The surface of HPr that this antibody Fv covers is made of helices, neighbouring strands and the loops between them. The target is a Lachnospiraceae version of this phosphotransferase system protein. All structures and binding effects here are computed, not measured, and may be mistaken.

Target sequence: MKFKIRLENTQDAEEFVNAASQCGSDIDLHSGVVYIDGKSLLGVLAMGIKRELDVHVSEHDDSVFLNAVKKFVVA

Starting heavy and light chains: VH: EVQLVQSGGGLVKPGGSLRLSCAASGITLSNDIMSWVRQAPGKGLEWVSVITSGGWTLYADSVKGRFTISRDNSKNTLYLQMNSLRAEDTAVYYCARLLLIPDGNAPFDYWGQGTLVTVSS VL: DIQMTQSPSSLSASVGDRVTITCRASQSVGRRLNWYQQKPGKAPKLLIYAASKLQSGVPSRFSGSGSETEFTLTISSLHPDDFATYYCQQSSGYSGITFGQGTKVEIK

Co-folded model of the target and the binder:
Amino acid sequence: MKFKIRLENTQDAEEFVNAASQCGSDIDLHSGVVYIDGKSLLGVLAMGIKRELDVHVSEHDDSVFLNAVKKFVVA
Amino acid sequence: EVQLVQSGGGLVKPGGSLRLSCAASGITLSNDIMSWVRQAPGKGLEWVSVITSGGWTLYADSVKGRFTISRDNSKNTLYLQMNSLRAEDTAVYYCARLLLIPDGNAPFDYWGQGTLVTVSS
Amino acid sequence: DIQMTQSPSSLSASVGDRVTITCRASQSVGRRLNWYQQKPGKAPKLLIYAASKLQSGVPSRFSGSGSETEFTLTISSLHPDDFATYYCQQSSGYSGITFGQGTKVEIK
């Protein structure tokens, strides 16, 4: 499952990482060919705030996680 | 060749302040993730702080509110401002580069020589 | 926060011995585990990254293995230059980076 997000500040990054860390699925953030663990706060901040990032989730039925991060989803 | 040359350590009384400096050559600090790591006498390594290429910062809980990591891109120099110093802050302080690898791993691949900070009455 | 525990805390060994050091994480870190060597009065030196990948310029007698919560550093045949303290380090933690407490390798 794939979707795009945008995190506007460090608080958004913390909320995303907290939600991702509670998820049983693998969660990766991609920007082109570069990717990092979506459960790593350092990795998320290094990848970039105020940018579009591609989220890859290994399982398809993660409604708790998706609800927690839907405020960051972009078109 | 990459070099990280540190300065600014010394003896300070509890409650005092110091600023550590780390001057880089062979790399451009504004493009990198930079960090401070400390080692108390006879003890292991403890991560202190990191600053990302985008300027975002993280701190260990033990130093939050007291220490500030920063850099001056025009001087290619990393700083650690240490305020409200305590005896337990006594350590050798290293600056180091974090290399962010795909899959989120971040080893420290370059290290400064270390600077001793002693906090004592 | 992810705690890293090394064992043993110290060991005595002879030149030529096979040495194994373990590192345990309180939570899974995947393969985001790095190993460092430190000699007295010197900065740490990166040996192994991503659990098992050898840093450029590091002798092949050093190897790393493991994933998730259990990791090992192995020196297949100890050299005089290998008497040092070794640290593991993780970078997957929610609140940052943590190191193991270190393992000192001494001459028997």

Numbering is sequential along each chain, with no antibody scheme applied. Residues marked heavy or light belong to the binder. Each design is made from, and compared with, the best so far: the parent sequence.

## Design 1

Does light G93H + Y94F, in CDR-L3, reduce the binder's affinity for the target?

Result: No, predicted affinity stays about the same. The pair adds a ring and removes a hydroxyl, but neither this design nor the starting one settles reliably on the target, so there are no contacts to compare. The parent sequence stays.

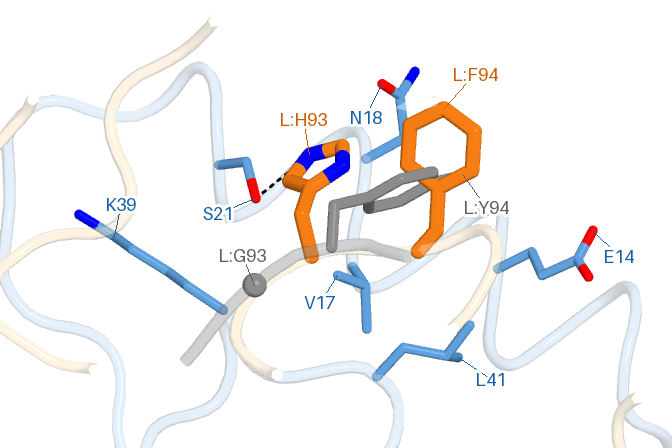
Light G93H + Y94F near target V17, N18 and L41, with old side chains gray, new ones orange and target residues blue. The close-ups each come from a single predicted structure, whose polar contacts are dashed; the discussion ignores those that don't recur across predictions.

## Design 2

What is your verdict on light S91T, in CDR-L3: a help, a hindrance, or neither?

Result: Neither, by prediction. Threonine keeps the hydroxyl and adds a methyl group. The binder's placement remains uncertain, and the substitution is dropped.

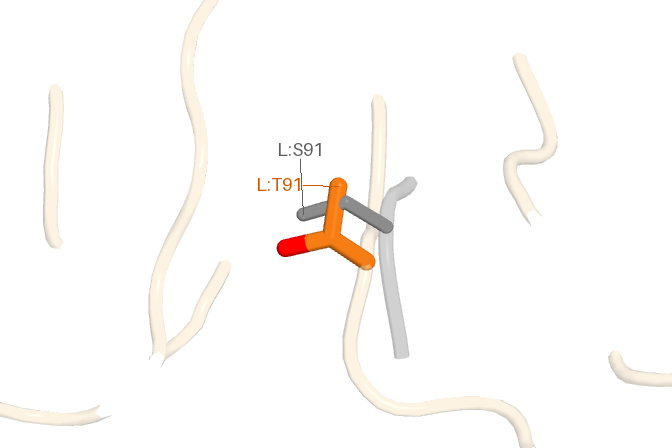
Light S91T, with no target residue close enough to draw.

## Design 3

Could heavy P102Y, in CDR-H3, give a tighter hold on the target?

Result: No, the predicted hold is looser. Losing proline may relax a useful loop shape, though without a dependable pose that is a guess. We keep proline.

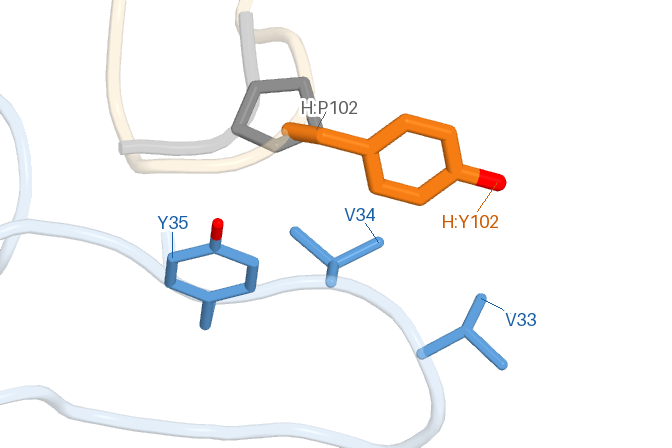
Heavy P102Y near target V33, V34 and Y35.

## Design 4

Where does heavy T52L + G104L stand relative to the parent sequence?

Result: Behind it in predicted binding. Both CDR-H2 and CDR-H3 gain greasy bulk, and the latter loses a flexible glycine. No trustworthy interface shows which matters, and neither is kept.

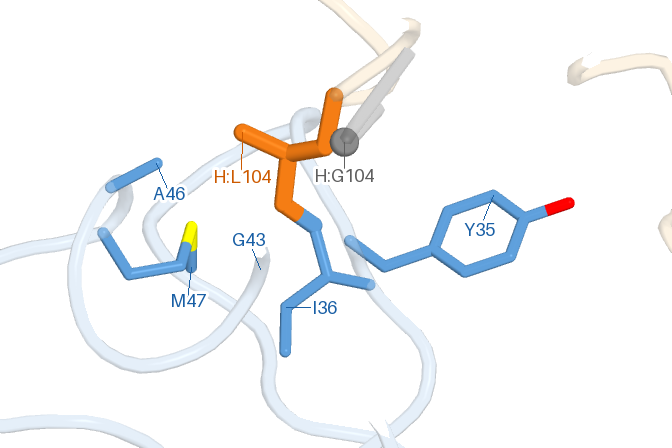
Heavy G104L near target Y35, I36 and M47, with the old binder laid onto the new pose.

## Design 5

Would light G93P make a stronger or a weaker candidate?

Result: Weaker, the prediction suggests. Proline restricts the CDR-L3 backbone and removes its amide hydrogen, either of which might hurt, but the pose is too uncertain to say. Glycine stays.

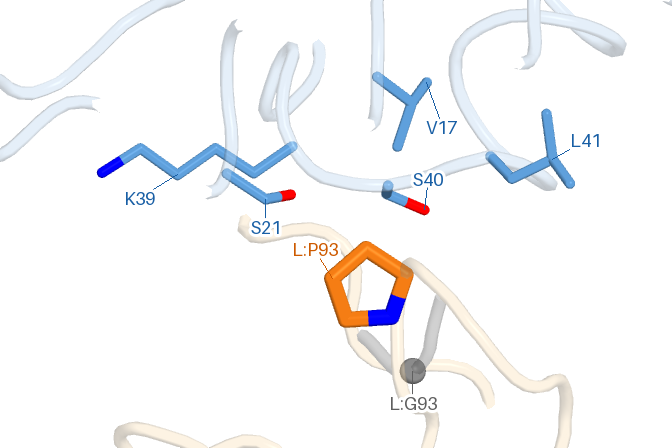
Light G93P near target K39, S40 and L41.

## Design 6

Heavy I33K + light S91I: keep or toss?

Result: Toss; predicted binding worsens. CDR-H1 trades a hydrophobic side chain for a charge, while CDR-L3 trades a small polar one for branched bulk. With the placement unresolved, we cannot divide the blame.

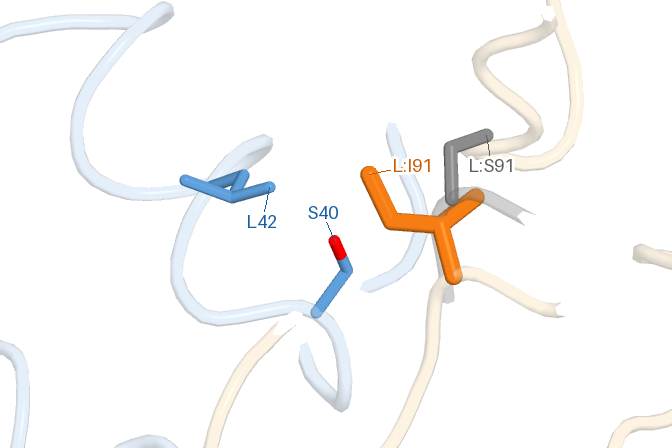
Light S91I near target S40 and L42.

## Design 7

Does heavy A106D, in CDR-H3, reduce affinity?

Result: Yes, it reduces predicted affinity. Aspartate is costly to bury without a polar partner, although no reliable contacts confirm that explanation. The starting design remains the parent sequence.

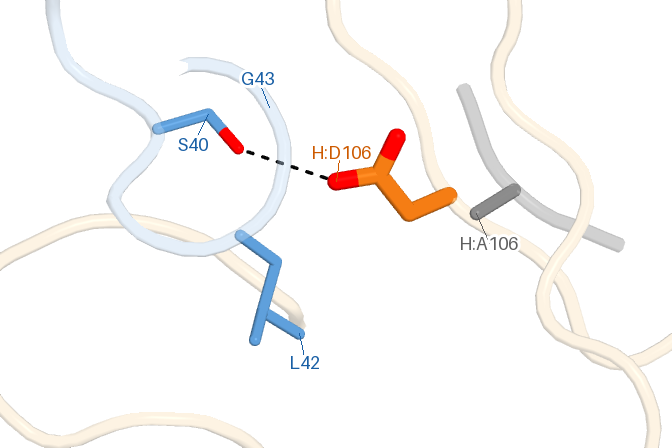
Heavy A106D near target S40, L42 and G43.

## Design 8

Is heavy G54Q + D103N a help, a hindrance, or neither?

Result: A predicted help, and a credible pose now emerges. Heavy Q54, in CDR-H2, rests against target G48 and hydrogen-bonds to the backbone of target I49. Heavy N103, in CDR-H3, lies against target Y35.

Glutamine offers reach and a polar tip that glycine lacks, while asparagine removes a charge beside an aromatic ring. Either could explain the gain, so the credit belongs to the pair. This becomes the parent sequence.

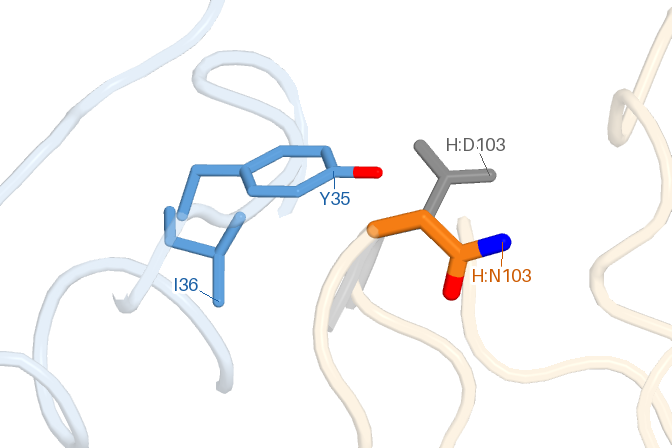
Heavy D103N near target Y35 and I36.

## Design 9

Could light R32Y, in CDR-L1, tighten the hold?

Result: No, the predicted hold is far looser. Light R32 lies against target D37 in the parent sequence; with tyrosine, the whole pose becomes unreliable. A long, positive side chain plausibly suits this acidic spot better than a neutral ring. Arginine stays.

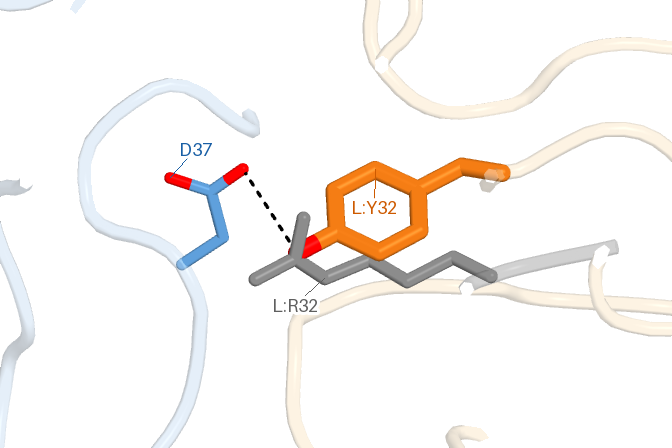
Light R32Y near target D37.

## Design 10

Where does heavy L58A, in CDR-H2, stand against the parent sequence?

Result: Behind, in computed binding. Heavy L58 nestles among target L41, L42 and L45, a hydrophobic patch on a helix. Alanine makes no lasting contact, apparently being too short to cover it. We retain leucine.

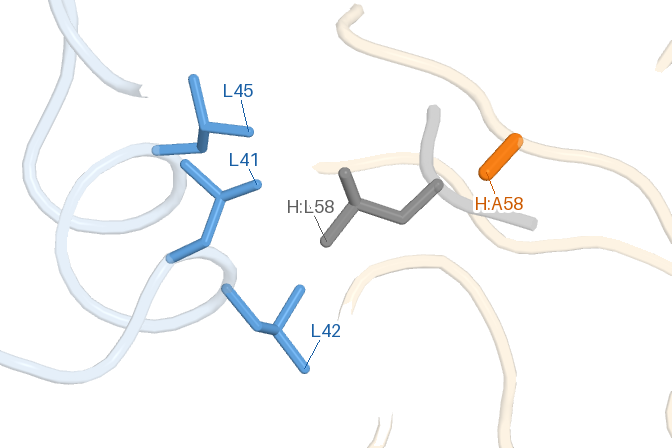
Heavy L58A near target L41, L42 and L45.

## Design 11

Would heavy Q54Y + L58Y be a stronger or a weaker candidate?

Result: Weaker, as modelled. Heavy Y54 gives up target G48 and I49 to lie against target A46 and R51, hydrogen-bonding to the latter. Heavy Y58 keeps target L41 and L45, loses L42, and touches and hydrogen-bonds to E14.

The binder shifts. Heavy L100 meets target G43, the heavy G104 backbone bonds to target S40, and light Y94 reaches target N18, while heavy N103 leaves target Y35. The new contacts apparently fail to repay those lost, and the pair is dropped.

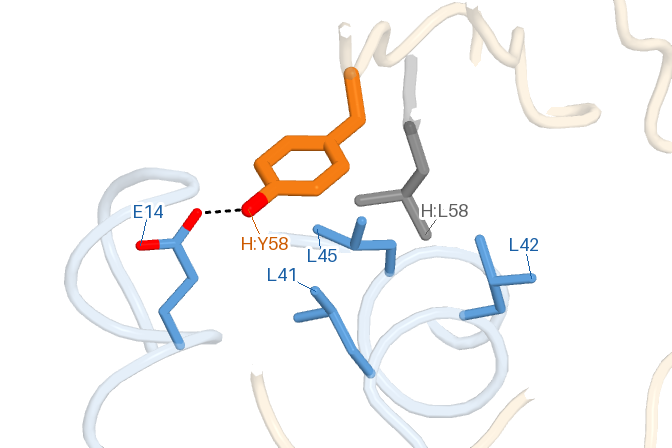
Heavy L58Y near target E14, L41, L42 and L45.

## Design 12

Heavy P102A + light Y94D: keep or toss?

Result: Toss; binding is predicted to worsen. In the parent sequence, heavy P102 only grazes target Y35, and light Y94 leans on target V17. Afterwards the pose is no longer dependable. Putting a charge beside valine may be costly, but so may loosening CDR-H3.

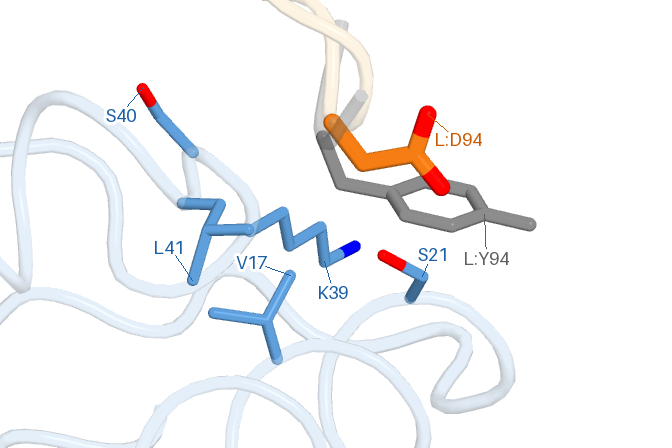
Light Y94D near target V17, S21 and L41.

## Design 13

Does heavy Q54D + L58W reduce affinity?

Result: No, it leaves predicted affinity roughly as it is. Heavy D54 exchanges the contacts at target G48 and I49 for a salt bridge with target R51. Heavy W58 covers target E14 and L41, releasing L42 and L45.

Again the binder moves. Heavy L100 gains target G43, and the backbones of heavy P102 and G104 bond to target D37 and S40, respectively. Heavy T52 loses target L45, heavy N103 loses target Y35, and light Y94 loses target V17. Gains and losses seem to balance, so the parent sequence stays.

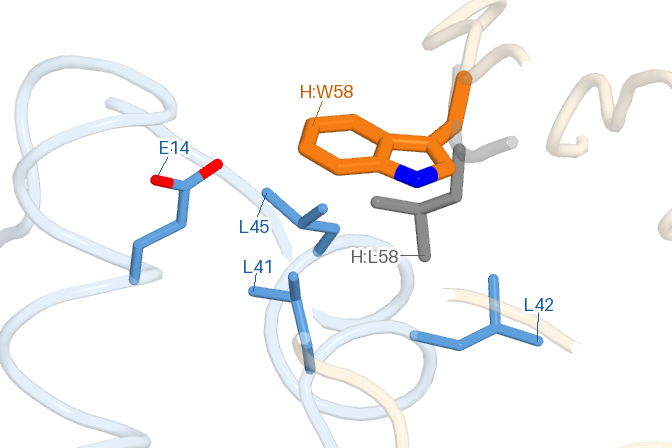
Heavy L58W near target E14, L41, L42 and L45.

## Design 14

What do you make of heavy A106L: help, hindrance, or neither?

Result: A large help to predicted binding. Alanine has no persistent contact here, whereas leucine reaches target L42 and A46. Elsewhere in CDR-H3, heavy L100 picks up target M47.

Leucine probably fills a hydrophobic gap against the helix, which would also explain why aspartate fares poorly at this position. This is the new parent sequence.

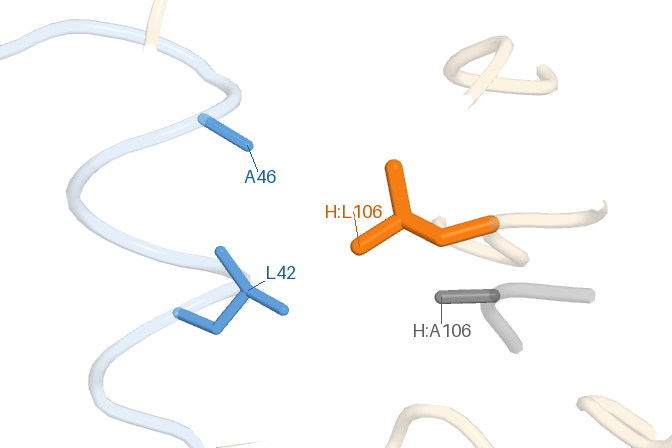
Heavy A106L near target L42 and A46.

## Design 15

Could light G30R, in CDR-L1, give a tighter hold?

Result: No, the predicted hold stays similar. Glycine makes no steady contact, and arginine forms salt bridges with target D26 and D28. Their benefit may be offset by the cost of shedding water and fixing a flexible side chain. It is not carried forward.

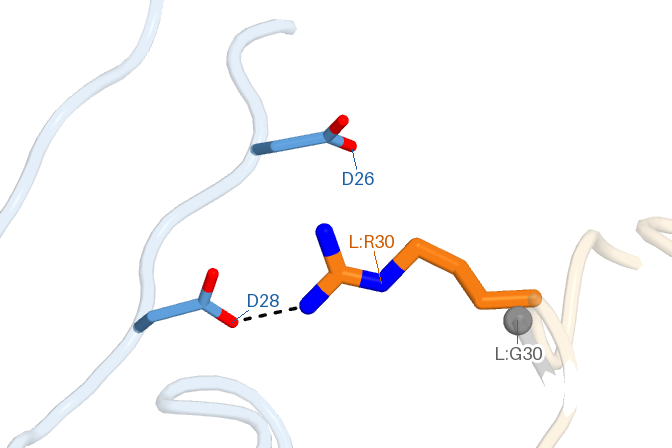
Light G30R near target D26 and D28.

## Design 16

Where does light S91A stand relative to the parent sequence?

Result: About level in predicted binding. Serine only brushes target S40, while alanine hydrogen-bonds to it through the backbone. The hydroxyl thus seems dispensable, but removing it brings no clear gain. Serine stays.

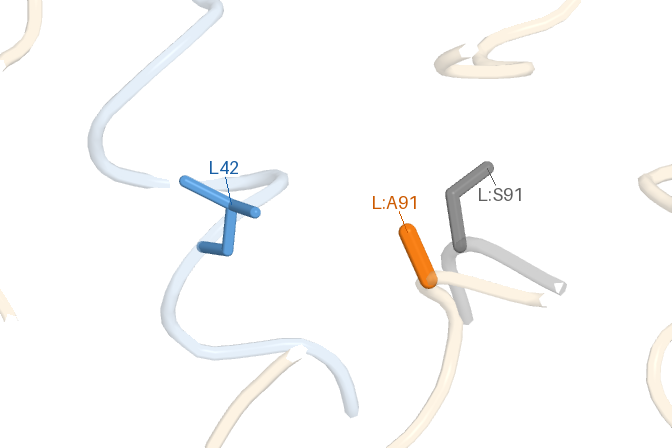
Light S91A near target L42.

## Design 17

Would heavy N103T + light Y94F be stronger or weaker?

Result: Neither; the prediction makes it about equivalent. Heavy T103 lies against target Y35, as asparagine does. Light F94 keeps the contact with target V17 and the backbone bond to L41, loses side-chain packing against L41, and touches N18 without tyrosine's hydrogen bond. That bond appears expendable, at least in this pairing. The parent sequence stays.

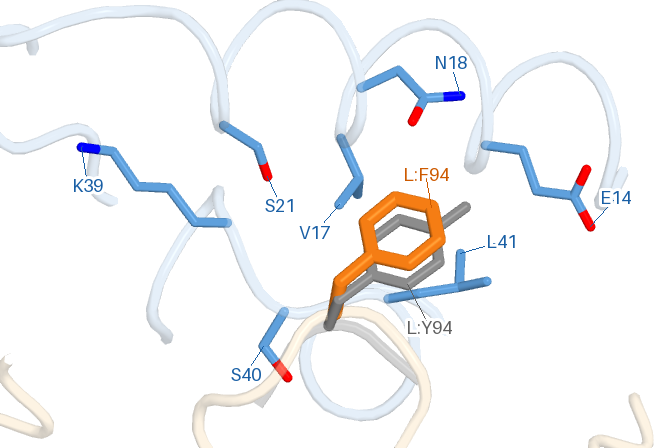
Light Y94F near target V17, N18 and L41.

## What the target asks of a binder

The best design overall is design 14, carrying heavy G54Q + D103N + A106L. Its predicted binding is far better than the start's, and its interface is modelled with confidence.

Final sequence: VH: EVQLVQSGGGLVKPGGSLRLSCAASGITLSNDIMSWVRQAPGKGLEWVSVITSQGWTLYADSVKGRFTISRDNSKNTLYLQMNSLRAEDTAVYYCARLLLIPNGNLPFDYWGQGTLVTVSS VL: DIQMTQSPSSLSASVGDRVTITCRASQSVGRRLNWYQQKPGKAPKLLIYAASKLQSGVPSRFSGSGSETEFTLTISSLHPDDFATYYCQQSSGYSGITFGQGTKVEIK

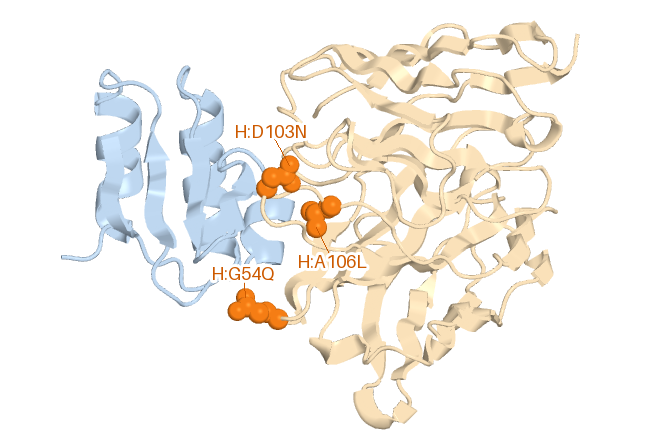
The whole final complex, with the target pale blue, the binder pale orange and side chains that differ from the start as orange spheres.

Above all, the predictions favor hydrophobic cover for the target helix bearing L41, L42, L45 and A46. Leucines at heavy 106 and 58 have the clearest support, with heavy I33, V50, T52 and W56 and light I97 completing the cover. Beside it, heavy L100 meets target V34 and M47.

Around that core, they favor light R32 next to target D37, and are comfortable with an aromatic ring at light 94 against target V17. Heavy Q54 and N103 are favored as a pair, the first bonding to the target I49 backbone and the second offering a small, neutral side chain to target Y35. Heavy P102 and G104 bond backbone to backbone with that same tyrosine, and every design replacing either fares worse.

The predictions argue against aspartate at heavy 106, alanine at heavy 58, tyrosine at light 32 and proline at light 93. Added salt bridges bring no clear advantage; the largest predicted gain comes from extending a hydrophobic side chain onto the helix.